# Side-chain changes in a nanobody directed at a lactococcin 972 family bacteriocin

An arginine stands out among the tyrosine-rich strands of the target site, on a lactococcin 972 family bacteriocin from Kroppenstedtia. The binder is a 124-residue nanobody. All structures and outcomes are computed, and none has been tested experimentally.

Target sequence: MSLALALTFASVSSANAASGSVDLTDVAPLKSDAVTPFSENVGGGTWDYGTRLVNFGTQKEVYSNYYHATKNHGSTAQIGTKSNSSCVRPKSTSYASARGGLFDSTRAFWNTSCKP

Starting binder: QVQLQESGGGLEQAGDSLRLSCAASGLTSDDYFMGWFRQAPGKEREFVAYIDWSDGFTYYTNSVKGRFTISRDNAKNTVYLQMNSLKPEDTAVYYCARHDFGGNRRDPRWYPYWGQGTQVTVSS

Computed backbone of the complex, before any changes:
């Protein structure tokens, strides 16, 4: 089982789930030359999330990008005590990211329940 | 606010060369990506190339490898696409795009910032 599979799905979704999240704290941040973000189809949309090294390797970034063709939708990126969110109308991508320490906790979220 | 301005498009013959430029303005760190995409008539926008601004890493779609080169001028905040050995199938509107955080670098849905596009037409 790959390391990525060991870090899957911190949340259990029903067929009608309006939100979800994943804990990325123990996921090694990607270097710039090997970006293969996690991608999942959730809530009827496409969710692209992960962590990467930034600022010459001295910081970690968490990101959460979510696209939905038919519903208002949003995403949130959390690192340490920081939390950044976005909410957009259908056919736009919700972009969220935050930067913090290399050892800070990280979590990414998606939802189809926000109002822009 | 990030703004992108393409230039350098035009009419060329097959086998010719052309260089596109994309000037960027606005606040940035060095942790961003610049991409070139193109859209032929009646087709969806497709990935051409990207460059990681922080370390200069480049990646190309297969149909342009060995013919196109993406490069940067850090002092001018400008990205270039050198297009050699042009073919009629390279005819498209070429778009510069920018992505300031992580995500898929080949999917246009994940780029929040776009230029207006510049037309490249290659006749046989």
């Amino acid at each position: 089982m790959s390391l990525a599979l060991a870090l899957t799905f911190a949340s259990v979704s029903s067929a009608n789930a309006a939100s979800g999240s994943v804990d990325l704290t123990d996921v090694a941040p990607l270097k710039s030359d090997a970006v293969t973000p996690f991608s999942e189809n959730v809530g009827g949309g496409t969710w692209d999330y992960g962590t990467r090294l930034v600022n010459f390797g001295t910081q970690k970034e968490v990101y959460s990008n979510y696209y939905h063709a038919t519903k208002n939708h949003g995403s949130t990126a959390q690192i340490g005590t920081k939390s950044n969110s976005s909410c957009v109308r259908p056919k736009s991508t919700s972009y969220a990211s935050a930067r913090g320490g290399l050892f800070d906790s990280t979590r990414a979220f998606w939802n189809t329940s926000c109002k822009p | 606010q990030v703004q992108l301005q393409e230039s350098g498009g035009g009419l060329e013959q097959a086998g010719d060369s052309l260089r596109l430029s994309c000037a960027a303005s606005g606040l940035t760190s060095d942790d961003y990506f610049m991409g070139w995409f193109r859209q032929a008539p009646g087709k969806e926008r497709e990935f051409v190339a990207y460059i990681d601004w922080s370390d200069g890493f480049t990646y190309y779609t297969n149909s342009v490898k060995g013919r196109f080169t993406i490069s940067r001028d850090n002092a001018k905040n400008t990205v270039y696409l050198q297009m050699n050995s042009l073919k009629p199938e390279d005819t498209a509107v070429y778009y510069c795009a920018r992505h300031d955080f992580g995500g898929n670098r080949r999917d246009p849905r994940w780029y929040p910032y776009w230029g207006q596009g510049t037309q490249v037409t290659v006749s046989s």

Numbering is sequential along each chain, and residues belong to the binder unless marked as the target's. Initially, CDR1 meets that arginine, target R52, CDR2 meets a loop at target S32 and D33, and CDR3 lies across the strands.

## S29A and D31R

The predicted binding call for S29A with D31R is a large loss. In CDR1, S29 only grazes target R99, whereas D31 forms a salt bridge with it and hydrogen bonds to target R52 and N55. The design cannot be placed reliably. Repulsion between arginines is plausible, although neither change is isolated.

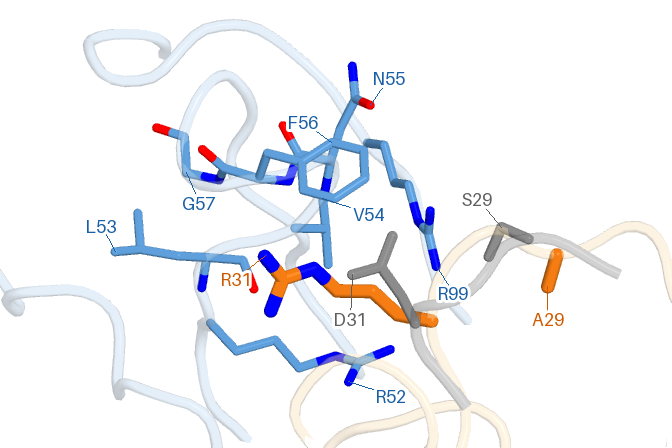
S29A and D31R overlaid on the earlier pose near target R52 and R99, with old side chains gray, new ones orange and target residues blue. The close-ups each come from a single predicted structure, whose polar contacts are dashed; the description keeps to bonds found in a majority of the models.

## D30N and F101H

With the running best as the baseline, D30N with F101H raises predicted affinity, and both are carried forward. Position 30 skims target F56 either way. In CDR3, H101 preserves packing against target Y95 and S97 and hydrogen bonds to target N65, which phenylalanine only rests against. Y50 also gains contact with target D33. A polar ring may suit this partly polar patch, but the credit belongs to the pair.

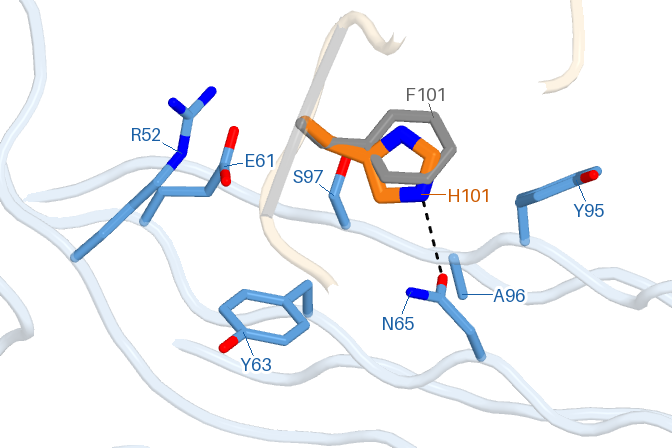
F101H beside target N65, Y95 and S97.

## Y111L

Once Y111L is introduced, the modelled interaction weakens. Both side chains at this CDR3 position merely brush target Y95, so the contacts do not explain the loss.

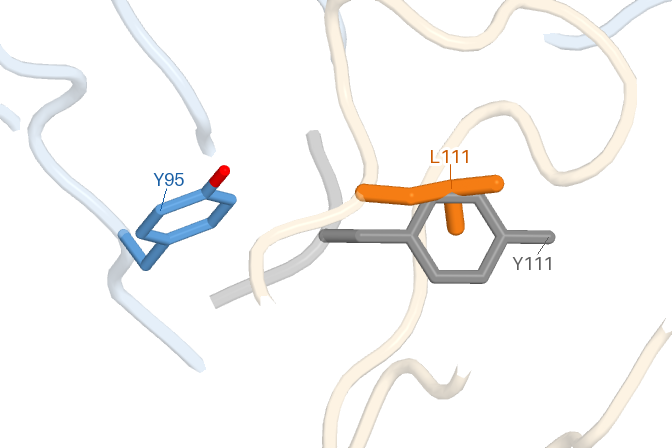
Y111L beside target Y95.

## Y50H and D100E

The design carrying Y50H and D100E is predicted to bind more loosely than the running best. In CDR2, H50 gives up the tyrosine's packing against target D33. In CDR3, E100 loses the backbone hydrogen bond to target R52, while H101 leaves target Y95 and bonds to target S97. Either change could be responsible.

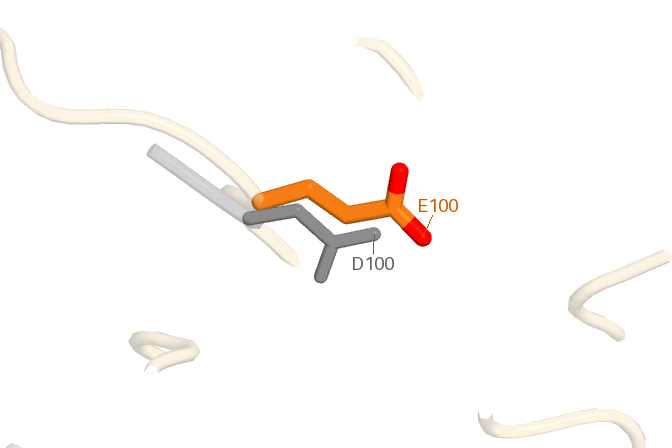
D100E, with no target residue near enough to draw.

## H101N

Against the running best, H101N is predicted to leave binding about the same, and H101 stays. Asparagine keeps the hydrogen bond to target N65 and packs against target Y63 instead of Y95 and S97. The shared polar contact may be why the two are interchangeable.

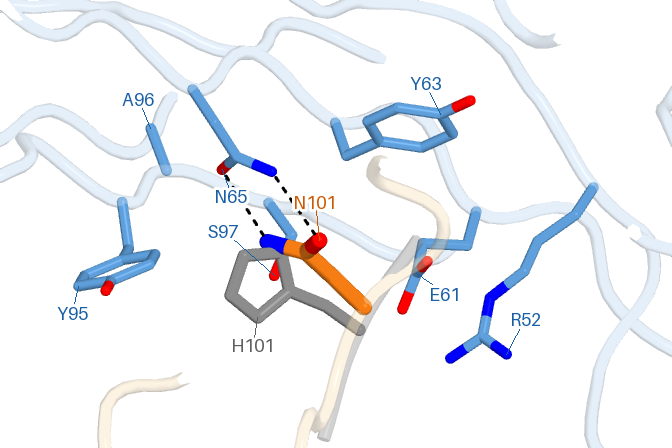
H101N among target Y63, N65, Y95 and S97.

## G102D

The computed binding call for G102D is a large loss. This CDR3 glycine bonds through its backbone to target E61 and N65. Aspartate gains a salt bridge to target R52 but sits near the like-charged target E61. The pose shifts and D31 loses contacts with target R52, V54 and N55, suggesting that the new side chain fits only at CDR1's expense.

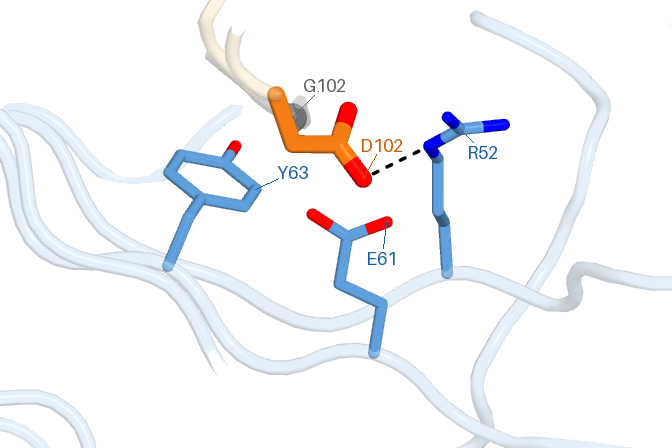
G102D beside target R52, E61 and Y63.

## G103D

Relative to the running best, G103D sharply lowers predicted affinity. G103 in CDR3 lightly touches target P37, D48, Y63 and N65, and no dependable pose emerges with aspartate. Crowding or repulsion from target D48 could contribute.

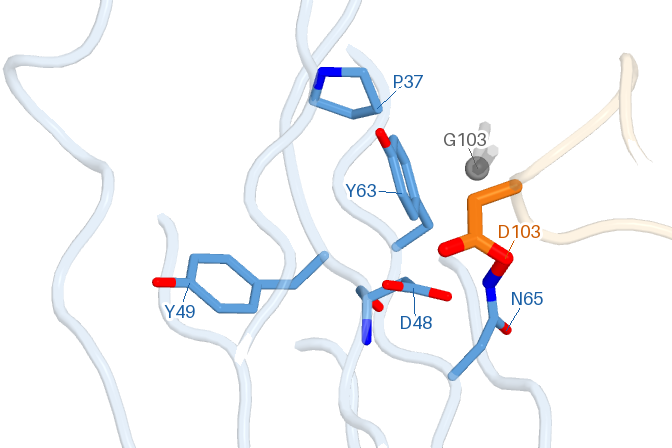
G103D near target P37, D48, Y63 and N65.

## G103V

With G103V in place, the modelled interaction weakens greatly. Glycine's light contacts give way to an uncertain pose. Since valine is uncharged, limited room or a need for glycine's backbone flexibility fits both substitutions better than charge does.

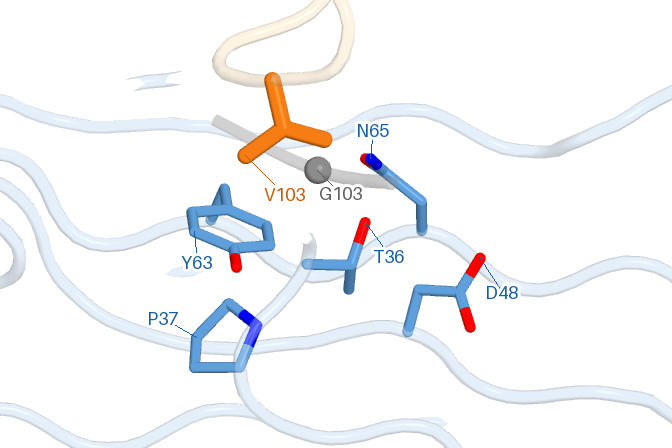
G103V near target P37, D48 and Y63.

## D100F

The D100F design is expected to bind far more loosely than the running best. Its backbone still bonds to target R52 and now also to target R99, so the contacts offer no explanation. Aspartate may support the loop's shape or complement the nearby positive charge.

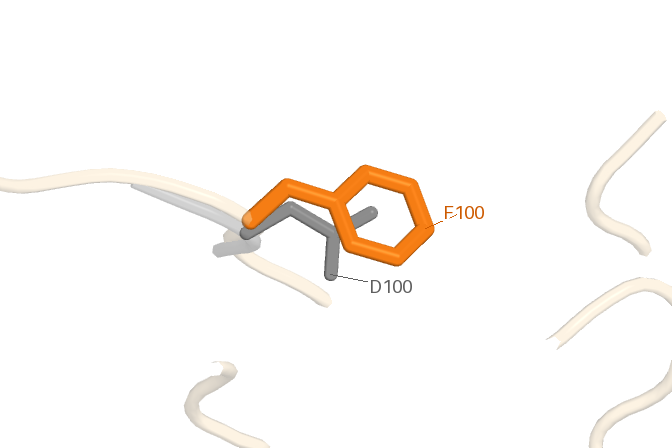
D100F, with no target residue within drawing range.

## R105Q and P112N

Against the running best, R105Q with P112N is predicted to make a much poorer binder. In CDR3, Q105 forfeits the arginine's salt bridge to target D33, while N112 still lies against target Y95. D52 and D55 gain bonds to target S32, but Y50 leaves target D33 and D100 loses its bond to target R52. The lost charge pair may matter, though the changes are not separated.

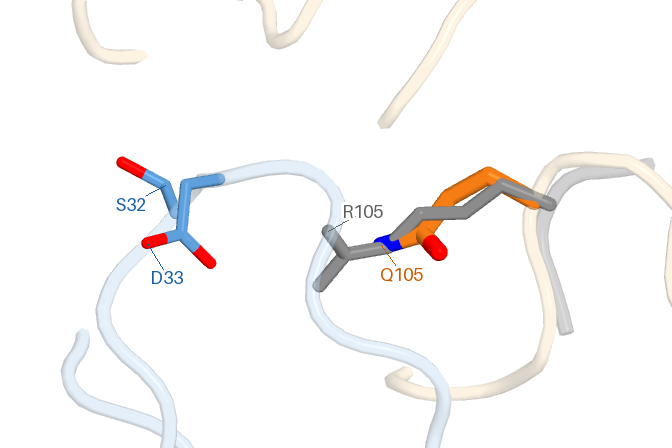
R105Q beside target S32 and D33.

## H99S

The predicted binding call for H99S is a gain, and it joins the running best. Histidine at this CDR3 position grazes target N65, while serine makes no lasting contact. R109 gains a hydrogen bond to target T46, and Y50 and R105 stop packing against target D33. The benefit is presumably indirect, perhaps because a smaller residue lets the loop settle.

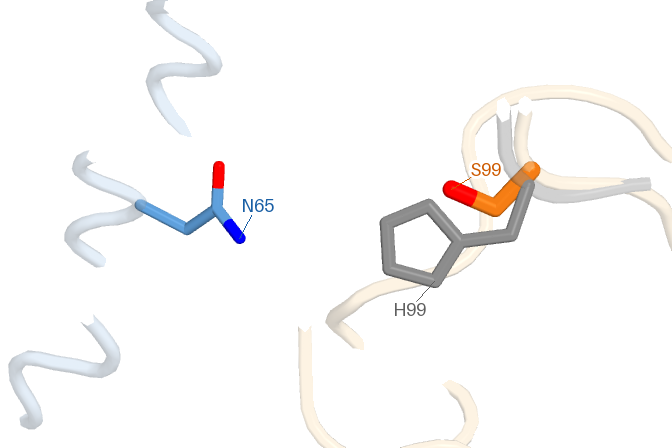
H99S near target N65.

## G102W and P112I

Taking the running best as the baseline, G102W with P112I greatly lowers computed affinity. Beforehand, G102 bonds to target E61 and N65, and P112 rests on target Y95; afterwards, the pose is unresolved. Lack of room at 102 would agree with G102D, but P112I may contribute.

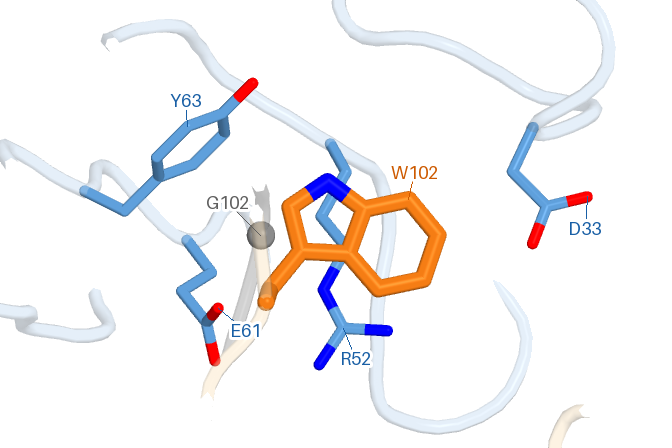
G102W near target D33, R52, E61 and Y63.

## G103Y

Once G103Y is introduced, the predicted interaction becomes far weaker. Glycine sits close to target D48, Y63 and N65, whereas the tyrosine design has no trustworthy placement. Acidic, branched and aromatic replacements fare alike, suggesting a need for glycine itself.

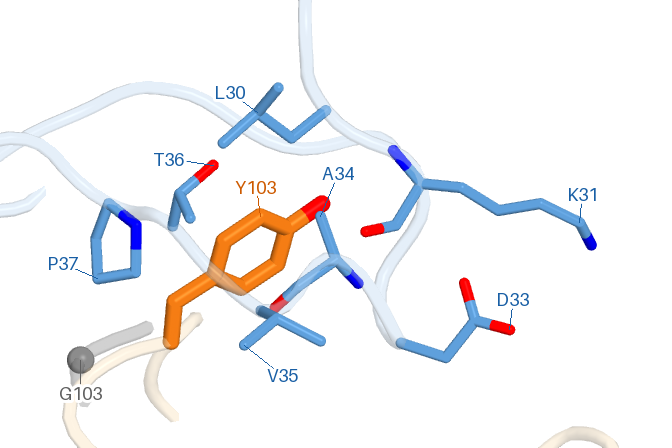
G103Y overlaid on the earlier pose, near target A34, V35, T36 and P37.

## R109Y

The R109Y design is modelled as binding far more loosely than the running best. In CDR3, tyrosine retains packing against target Y67 and backbone bonds to target T93 and Y95, but loses both bonding and packing with target T46. Y111 also loses its backbone bond to target Y95. Arginine's flexible reach and polar tip appear hard for a rigid ring to replace.

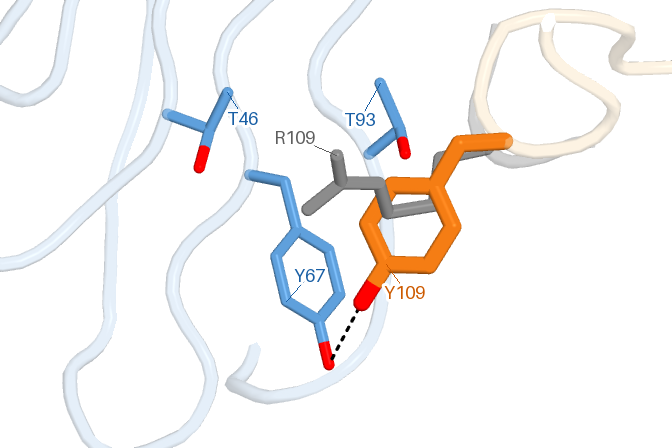
R109Y beside target T46, Y67 and T93.

## F57P

Against the running best, F57P is predicted to give a better binder, and it is carried forward. Packing at this CDR2 position moves from target D33 to S32. W53 now lies against target S32 and R52 and bonds to the backbone of target L53. R105 no longer sits near the like-charged target R52, although W110 loses a bond to target D48. Proline may shape CDR2 so that W53 can engage.

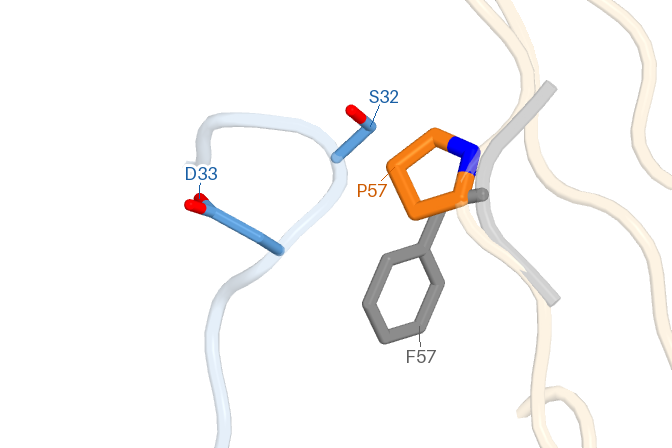
F57P beside target S32 and D33.

## G103R and R109A

The computed binding call for G103R with R109A is a large loss. The pair adds bulk near target D48, Y63 and N65 and removes the side chain that reaches target T46 and Y67. No reliable pose results, and earlier designs make either change a plausible cause.

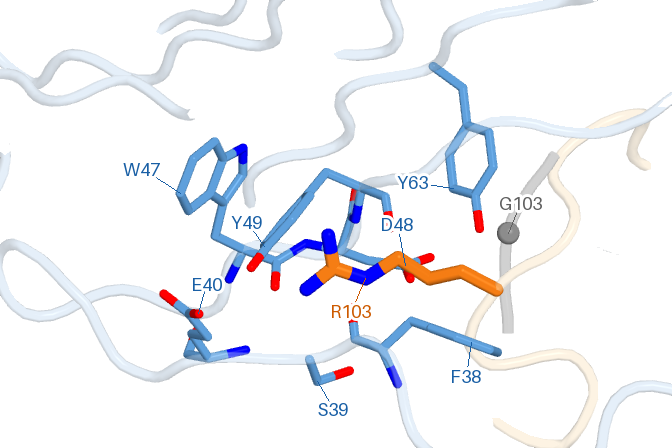
G103R overlaid on the earlier pose, near target E40, D48 and Y63.

## H101F and R109Y

Compared with the running best, H101F with R109Y steeply lowers predicted affinity. F101 adds target Y95 to its packing against target S97, but Y109 again loses target T46. W53 also loses its contacts with target S32, R52 and L53. R109Y is the likelier cause, given its earlier result alone.

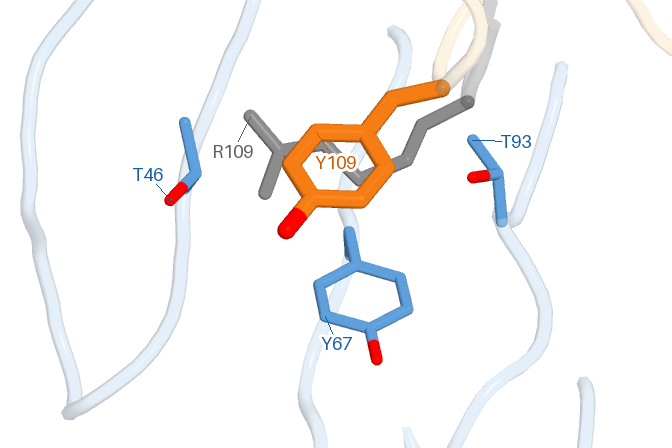
R109Y near target T46, Y67 and T93.

## D31R and W53L

Once D31R and W53L are introduced, the modelled interaction weakens severely. R31 only skirts target R52, N55 and R99, without aspartate's salt bridge or hydrogen bonds. L53 keeps none of tryptophan's contacts and P57 leaves target S32, though F33 gains packing against target R52. Both changes remove interactions, so neither takes sole blame.

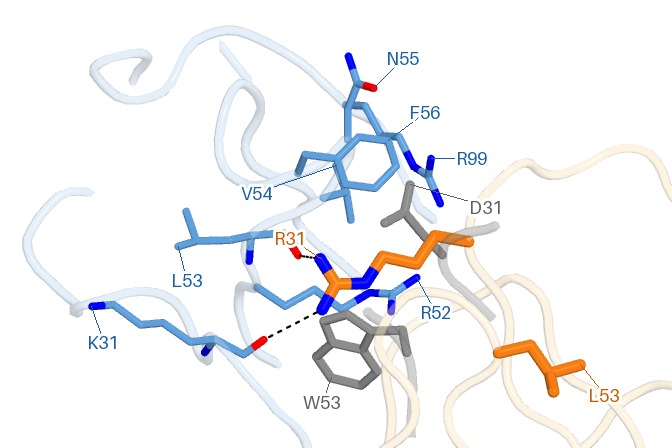
D31R and W53L near target R52, L53, N55 and R99.

## The design with D30N, F57P, H99S and F101H

The best design overall carries these four changes. It is predicted to bind far better than the starting nanobody, and its interface is modelled with confidence.

Final binder: QVQLQESGGGLEQAGDSLRLSCAASGLTSNDYFMGWFRQAPGKEREFVAYIDWSDGPTYYTNSVKGRFTISRDNAKNTVYLQMNSLKPEDTAVYYCARSDHGGNRRDPRWYPYWGQGTQVTVSS

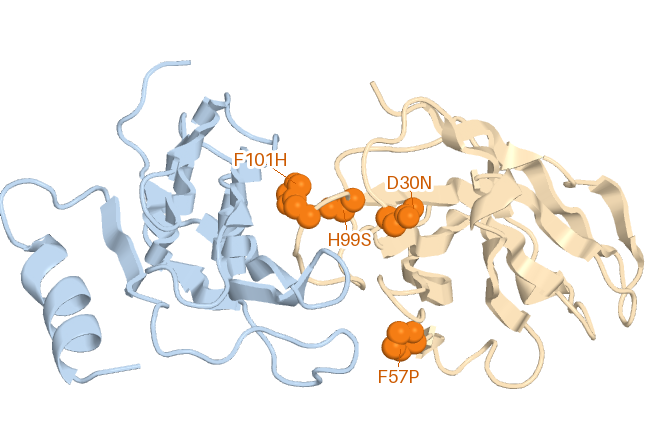
The final complex, with the target pale blue, the binder pale orange and the changed side chains as orange spheres.

The predictions favor a binder whose CDR3 meets the strands through backbone hydrogen bonds from D100, G102, N104, R109 and Y111. Arginine at 109 reaches target T46 and Y67, and W110, never varied, supplies broad aromatic packing. Histidine or asparagine suits 101, a small serine suits 99, and aspartate at 100 and tyrosine at 111 are best retained. Outside CDR3, the predictions favor an acidic D31 facing target R99, and proline at 57 with W53 against target S32 and R52. They disfavor replacing glycine at 102 or 103, placing an aromatic ring at 100 or 109 and, on the evidence of paired changes only, putting a positive charge at 31.